The starting design is an antibody Fv, modelled with loops from both its heavy and light chains resting on a MarR family transcriptional regulator from Pseudomonadota, or possibly one domain of it. Every structure and outcome here is computed, and none is measured in an assay.

Target: MLIHCKRAYEPAMADDGQRFLVDRLWPRGVSHERLQAQWLKEVAPSNELRQWFDHRAERWDEFRQRYWRELAAQPRSLAPLRDALAAGPVTLVYGARDTGHNQAVALRDYLLAHPRRAA

Starting design: VH: QVQLVESGPEMRKPGESLKISCKTSGYTLKHYYLAWVRQLPGKGLQWMGIINPKYDFKRYHPSVQGHVTMSTDSSLTTAYLQWSSLKASDTGIYYCARFVFGANKKDGFDSWGQGTLVTVSS VL: DIQLTQSPDSLAVSLGERATINCKSSQSLLHKYLKRNLLAWYQHKSGQPPKLLFFWASTRASGVSDRFSGSGSGTDFTLTIDNLQAEDVALYYCQHTPFYSQNFGQGTKLEIK

A model of the two together, with the target as the first chain:
């Protein structure tokens, strides 16, 4: 499976495949036209978890565990991503500056660890 | 502007090796997927596989898995298809094609090489 | 794998008339989330590389005459060529286009009657 993470401020490329914004908030200063991504607010971390994490890298391990529990509790919210991954590459778009400690990375890792079972 | 130029016709005997090429220009290969499609005598088009070296990604059709190898050069401007041991049944025309997949503007093989005739006979 | 069966295998049509080529899939090609049929059509003239005509079943590719149209959804798809011209003599293929597994129909040969 080809799943990529890309900041909202980087240009969209032809090999990105299907693009999904996985932030609860829209990235500042990026038009809908430039972003070229479907907004999936439902897969974003809860507001409480996002605010608690507050981009603090020392909280990464706990953030990841808690976010994975949120994802496991709402498996239907992943259906658009799982369906898109079955058809081709997917790029998870996010706004955070930290390219290693953000919800898109945690979500990619979740999807890789919990693949859709063969139909 | 976009061009895929394949290497010239090849004649070989069964058991010989062969490497054919597809040189790309007018676009950046590393931002696209490239596929190989063949037409055997009396047959239709057959997808053989797809490659993107940026992602270290290759996928082969089961009918050619283990028989052919797809690769690219280090500069990511030329794609290759190669056999370590040709069969007479490999005789056919081999096309490289740029594949686009994604939401925004198009899907499919939007640019093709001119084809390489490969003839394998005793 | 999904199988695509084209019909007819060959047809002969008089100049100026309408040619109709069908493609039937063993499973639905409609992607439920993308809301698109993952099907393309190609024209393959002798001595030339294939040319993309339609993607998503009915979306016209750049440079394709408006005499051509694509239609259908799910398992049944149609390529129509109105006002047939001599230059339309070719093999025509439908293709299932998901990224990880792609299959062509067996092809349809179009000739002038």
């Amino acid at each position: 499976m080809l799943i990529h993470c890309k900041r909202a401020y980087e240009p969209a490329m032809a090999d990105d495949g299907q693009r999904f914004l996985v932030d609860r908030l829209w990235p500042r200063g990026v038009s809908h036209e430039r972003l070229q991504a479907q907004w999936l607010k439902e897969v974003a971390p809860s507001n409480e978890l996002r605010q608690w994490f507050d981009h603090r890298a020392e909280r990464w391990d706990e953030f990841r565990q808690r976010y994975w529990r949120e994802l496991a509790a709402q498996p239907r919210s992943l259906a658009p991503l799982r369906d898109a991954l079955a058809a081709g590459p997917v790029t998870l778009v996010y706004g955070a500056r930290d390219t290693g400690h953000n919800q898109a990375v945690a979500l990619r890792d979740y999807l890789l660890a919990h693949p859709r079972r063969a139909a | 502007q976009v061009q895929l130029v394949e290497s010239g016709p090849e004649m070989r005997k069964p058991g010989e090796s062969l490497k054919i090429s597809c040189k790309t220009s007018g676009y950046t290969l590393k931002h696209y997927y490239l596929a190989w499609v063949r037409q055997l005598p009396g047959k239709g088009l057959q997808w053989m596989g797809i490659i993107n070296p940026k992602y270290d990604f290759k996928r082969y059709h089961p009918s050619v898995q283990g028989h052919v190898t797809m690769s690219t050069d280090s500069s990511l401007t030329t794609a290759y298809l190669q056999w370590s041991s040709l069969k007479a049944s490999d005789t056919g025309i081999y096309y490289c094609a740029r594949f686009v997949f994604g939401a925004n503007k198009k899907d499919g093989f939007d640019s093709w090489g001119q084809g390489t005739l490969v003839t394998v006979s005793s | 794998d999904i199988q695509l069966t084209q019909s007819p295998d060959s047809l002969a049509v008089s100049l100026g008339e309408r040619a109709t080529i069908n493609c039937k899939s063993s499973q639905s090609l409609l992607h439920k989330y993308l809301k698109r049929n993952l099907l393309a059509w190609y024209q393959h003239k002798s001595g030339q590389p294939p040319k993309l005509l339609f993607f998503w079943a009915s979306t016209r590719a750049s440079g394709v005459s408006d005499r051509f149209s694509g239609s259908g959804s799910g398992t049944d798809f149609t390529l129509t060529i109105d006002n047939l011209q001599a230059e339309d003599v070719a093999l025509y293929y439908c293709q299932h286009t998901p990224f990880y597994s792609q299959n062509f129909g067996q092809g349809t040969k179009l000739e002038i009657k």

Numbering runs sequentially along each chain. Residues marked heavy or light belong to the antibody, and all others to the target. The heavy chain gathers around the loop from Met13 to Asp15, and the light chain meets the helix bearing Pro80 and Asp83. Both reach Leu2 and the stretch from Ala87 to Pro89. Each variant makes one replacement in the parent, the best design so far.

Heavy Tyr33 lies against Leu2, Asp15 and Pro89 and hydrogen-bonds to the Asp15 backbone. What does heavy p.Tyr33Arg do? It is predicted to weaken binding greatly. No reliable pose emerges, but the ring's fit among these residues probably matters more than a positive charge near Asp15.

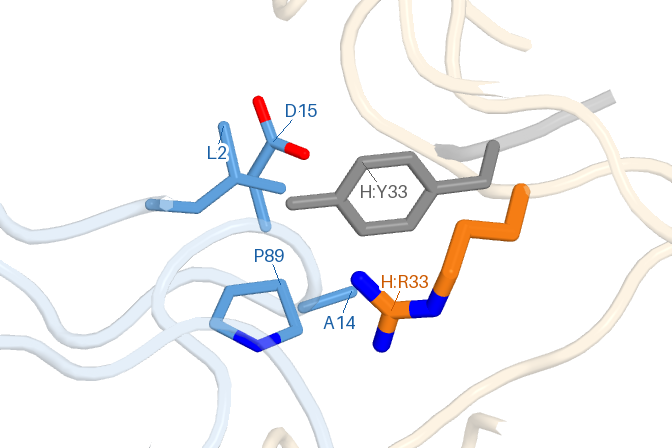
Heavy p.Tyr33Arg near Leu2, Asp15 and Pro89, with the old side chain gray, the new one orange and target residues blue. These views use one predicted model apiece and draw its polar contacts as dashes; a bond that most other predictions lack is treated as absent in the text.

Light Phe99 touches Leu2, Gly88 and Pro89, and its backbone hydrogen-bonds to that of Ala87. How does light p.Phe99Gly fare? Predicted affinity is far lower, and the variant cannot be placed with confidence. Glycine removes a hydrophobic ring and may also loosen the backbone that pairs with Ala87.

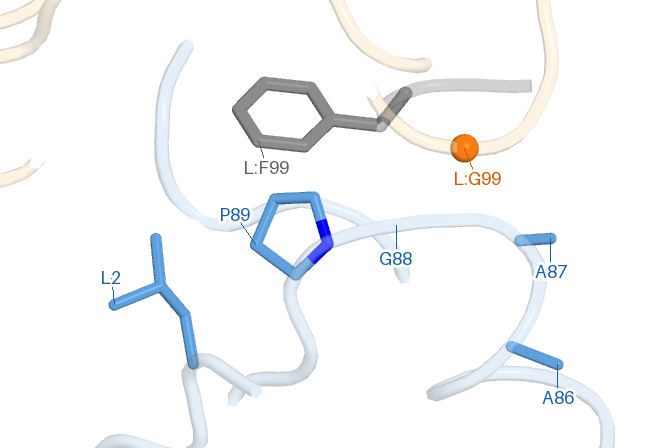
Light p.Phe99Gly beside Leu2, Ala87, Gly88 and Pro89.

Heavy Tyr32 rests on Ala14. What follows from heavy p.Tyr32Met? The calculation disfavors it. The pose is uncertain, though a flexible methionine may cover the small alanine less well than a flat ring does.

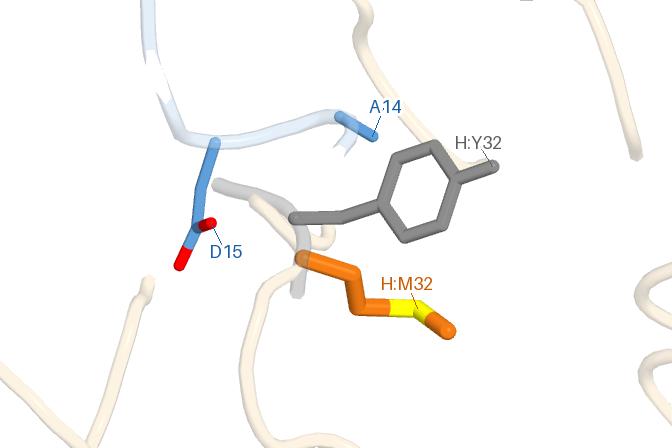
Heavy p.Tyr32Met beside Ala14 and Asp15.

What happens with heavy p.Tyr33Glu, at the tyrosine touching Leu2, Asp15 and Pro89? The variant is predicted to bind much worse and has no dependable pose. Glutamate could repel Asp15, but since arginine also fares badly, losing the ring and its hydroxyl is the likelier shared cause.

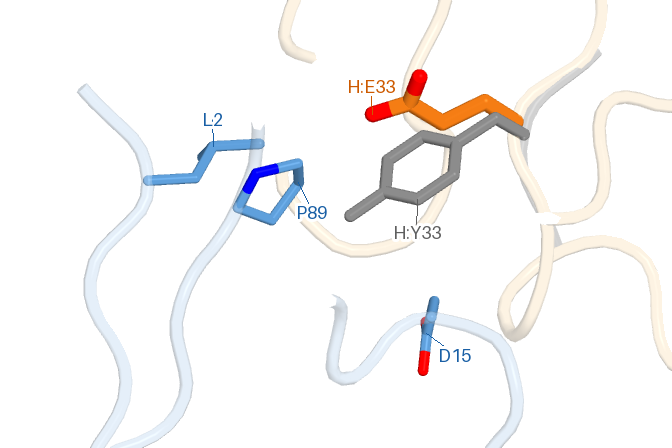
Heavy p.Tyr33Glu laid onto the parent's pose, with Leu2, Asp15 and Pro89.

Light Tyr33 leans on Pro80 and Asp83 in the helix. What is the effect of light p.Tyr33Asp? The modelled interface deteriorates sharply, leaving the pose in doubt. Aspartate presumably gives up the ring's contact with proline while bringing negative charge toward Asp83.

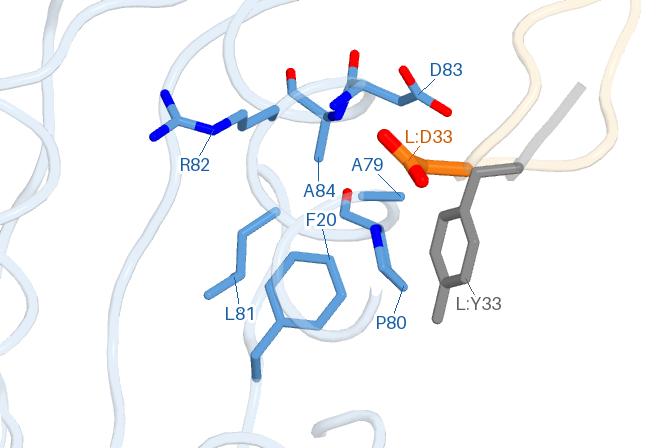
Light p.Tyr33Asp laid onto the parent's pose, with Phe20 and Ala79 through Ala84.

Heavy Asn52 hydrogen-bonds to Asp15. How does heavy p.Asn52Tyr compare? Predicted affinity is much lower. Without a trustworthy pose the cause is unsettled, but tyrosine may be too bulky for a site where a short amide reaches the carboxylate.

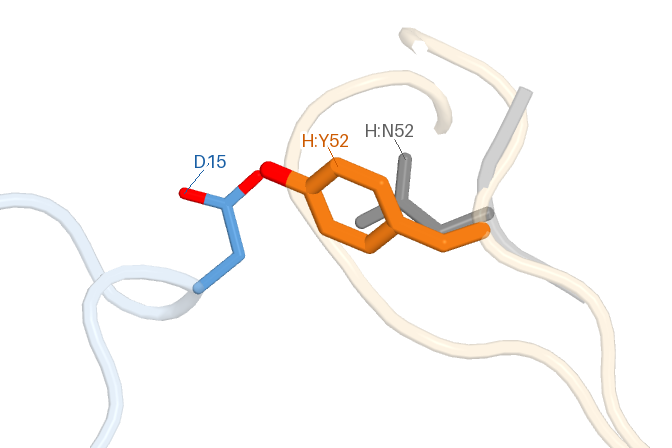
Heavy p.Asn52Tyr laid onto the parent's pose, with Asp15.

Light His31 touches Asp83. What comes of light p.His31Lys? It is predicted to strengthen binding greatly, and this variant becomes the parent. The lysine still lies against Asp83, and the backbones of light Lys32 and light Tyr33 now hydrogen-bond to that aspartate. Heavy Phe101 gains Gly17, while light Tyr100 loses Ala87. A positive side chain plausibly helps seat the loop over Asp83, despite the like charge of nearby Arg116, although no salt bridge appears.

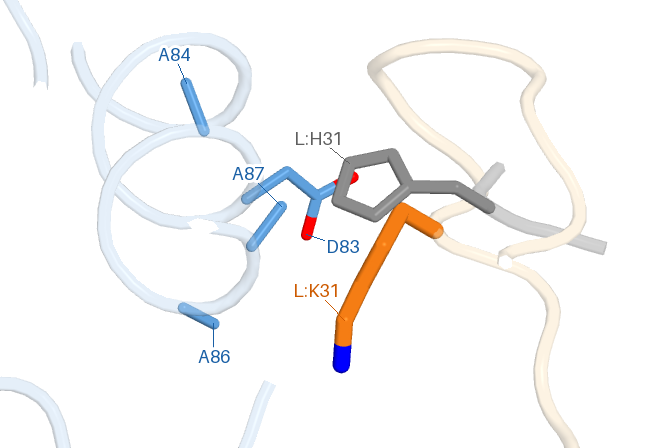
Light p.His31Lys near Asp83, Ala84, Ala86 and Ala87.

Heavy Lys54 forms a salt bridge with Asp15. What does heavy p.Lys54Arg bring? The modelled interface improves, and the replacement is carried forward in the new parent. Arginine bridges to both Asp15 and Asp16. Its broad guanidinium group seems to suit the adjacent carboxylates well enough to outweigh its closeness to Lys6, the lost contact of heavy Tyr55 with Asp15, and the lost hydrogen bond from light Arg36 to Gln18.

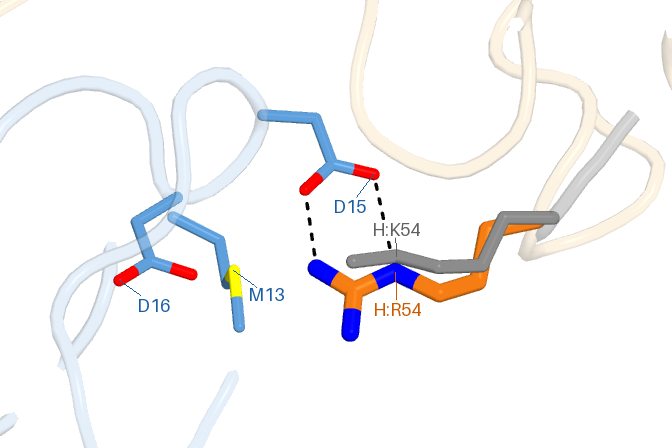
Heavy p.Lys54Arg near Met13, Asp15 and Asp16.

Light Lys31 sits against Asp83. How does the design respond to light p.Lys31Glu? The calculation strongly disfavors it. Glutamate finds a hydrogen bond to Gln18 but places its negative charge close to Asp83. Contacts shift elsewhere too, with heavy Arg54 losing its bridge to Asp16. Repulsion from Asp83 is the likely cause, consistent with lysine ranking above histidine and glutamate here.

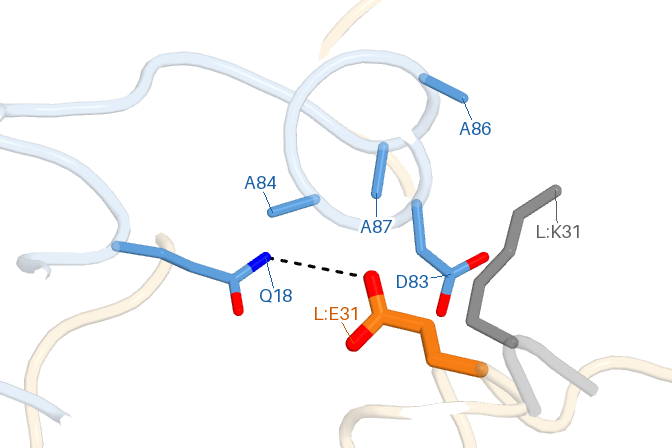
Light p.Lys31Glu near Gln18, Asp83 and Ala87.

Heavy Arg54 pairs with Asp15 and Asp16 and lies near Lys6. Where does heavy p.Arg54Tyr leave the design? It is predicted to bind worse. Tyrosine only grazes Asp15, and although heavy His31 and heavy Tyr55 gain contacts with that aspartate, these apparently cannot make up for the salt bridges.

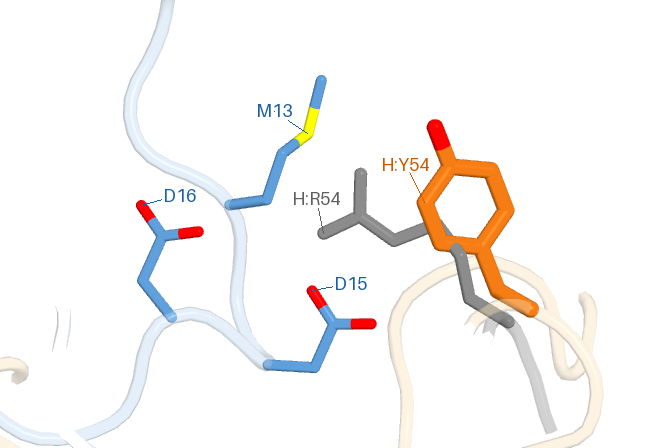
Heavy p.Arg54Tyr near Met13, Asp15 and Asp16.

In the parent, light Leu34 touches Gln18, Asp83 and Ala84. What results from light p.Leu34Trp? Predicted affinity is lower. Tryptophan keeps those neighbors and adds hydrogen bonds to Gln18 and, through its backbone, Asp83. However, light Leu38 loses Ala87 and light Tyr100 loses Met1 while gaining Ala87. The larger ring may disturb the surrounding fit, so extra bonds at one position need not help overall.

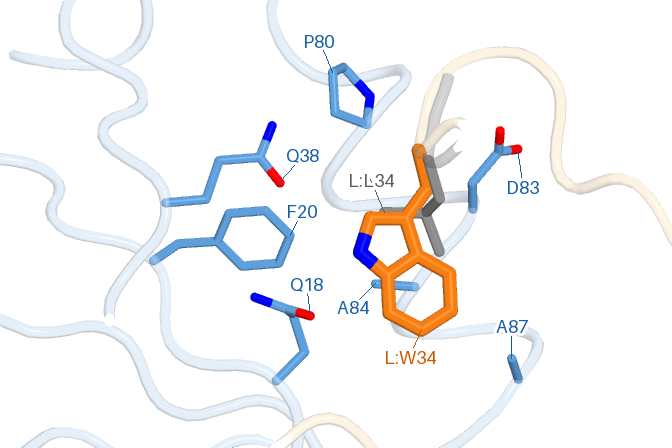
Light p.Leu34Trp among Gln18, Phe20, Asp83 and Ala84.

Light Leu38 rests against Ala87. What does the calculation make of light p.Leu38Met? The replacement is predicted to weaken binding. Methionine still touches Ala87, and light Lys31 and light Pro98 now reach it too, so the contacts do not explain the decline. Branched leucine may simply hold its shape better.

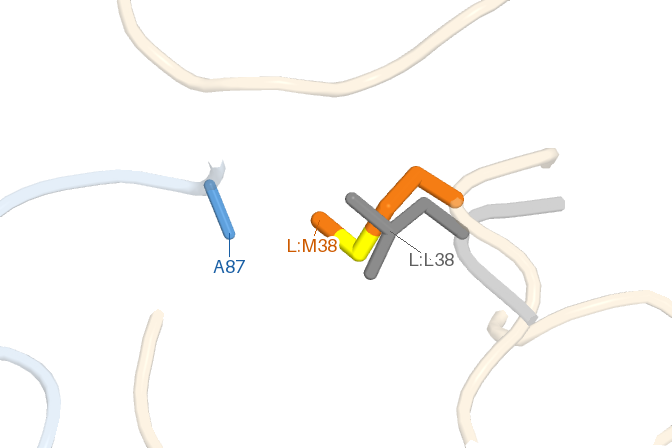
Light p.Leu38Met beside Ala87.

Light Tyr100 contacts Met1 and Gly88 and hydrogen-bonds to the Leu2 backbone. How does light p.Tyr100Ile turn out? The modelled interface deteriorates. Isoleucine keeps no lasting contact with the target, probably because it lacks tyrosine's reach and hydroxyl. Among other shifts, heavy Tyr33 loses its bond to the Asp15 backbone and heavy Arg54 its bridge to Asp16.

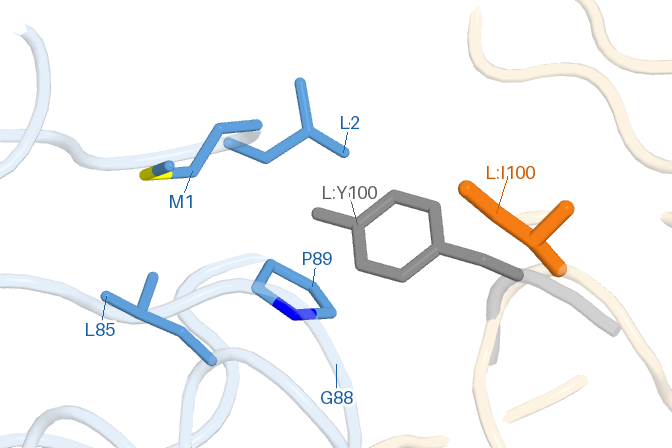
Light p.Tyr100Ile near Met1, Leu2, Gly88 and Pro89.

Light Tyr33 now covers Ala79, Pro80 and Asp83, and its backbone hydrogen-bonds to Asp83. What about light p.Tyr33Phe? Predicted affinity is essentially unchanged, and the parent keeps its tyrosine. Phenylalanine preserves all these contacts, while light Arg36 regains its bond to Gln18. Together with the aspartate variant, this suggests that the ring matters and the hydroxyl is dispensable.

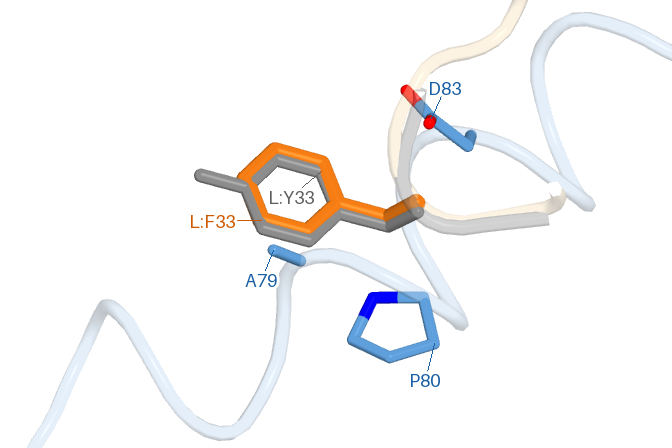
Light p.Tyr33Phe against Ala79, Pro80 and Asp83.

What does light p.Leu38Gly do at the leucine that touches Ala87? The variant is predicted to bind far worse. Glycine makes no persistent target contact, light Lys31 leaves Asp83, and heavy Arg54 loses Asp16. Leucine probably both covers Ala87 and supports the neighboring loop, a role methionine fills only in part.

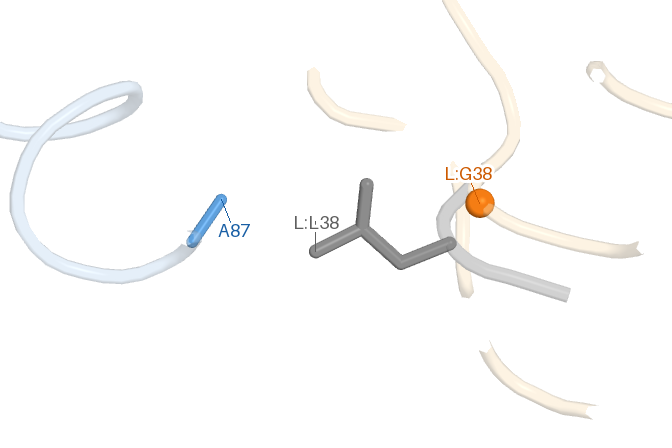
Light p.Leu38Gly beside Ala87.

The best design overall carries light p.His31Lys and heavy p.Lys54Arg. It has a confidently modelled interface and is predicted to bind far better than the starting design.

Final design: VH: QVQLVESGPEMRKPGESLKISCKTSGYTLKHYYLAWVRQLPGKGLQWMGIINPRYDFKRYHPSVQGHVTMSTDSSLTTAYLQWSSLKASDTGIYYCARFVFGANKKDGFDSWGQGTLVTVSS VL: DIQLTQSPDSLAVSLGERATINCKSSQSLLKKYLKRNLLAWYQHKSGQPPKLLFFWASTRASGVSDRFSGSGSGTDFTLTIDNLQAEDVALYYCQHTPFYSQNFGQGTKLEIK

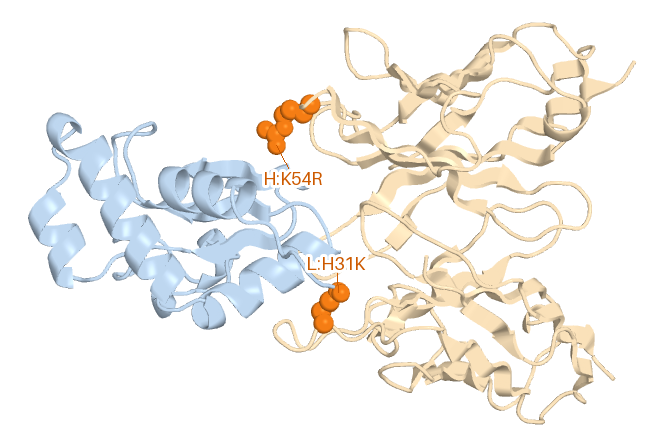
The whole final complex, with the target pale blue, the binder pale orange and the side chains that differ from the start as orange spheres.

Against this target, the predictions favor positive side chains at two acidic sites: lysine at light 31 beside Asp83, and arginine at heavy 54 across Asp15 and Asp16. They also favor keeping the small hydrogen-bonding asparagine at heavy 52, next to Asp15.

Around those sites, the predictions favor aromatic rings: tyrosine at heavy 32 over Ala14, tyrosine at heavy 33 between Asp15 and Pro89, and phenylalanine at light 99 against Leu2, Gly88 and Pro89. Light 100 does better with a tyrosine that reaches the Leu2 backbone, whereas light 33 accepts tyrosine or phenylalanine over Pro80. Leucine is preferred at light 34 and light 38, along the helix.

The calculation argues against negative charge near Asp83, either charge at heavy 33, and loss of the positive charge at heavy 54. It also disfavors large rings at heavy 52 or light 34, and glycine where light 38 and light 99 supply hydrophobic contact.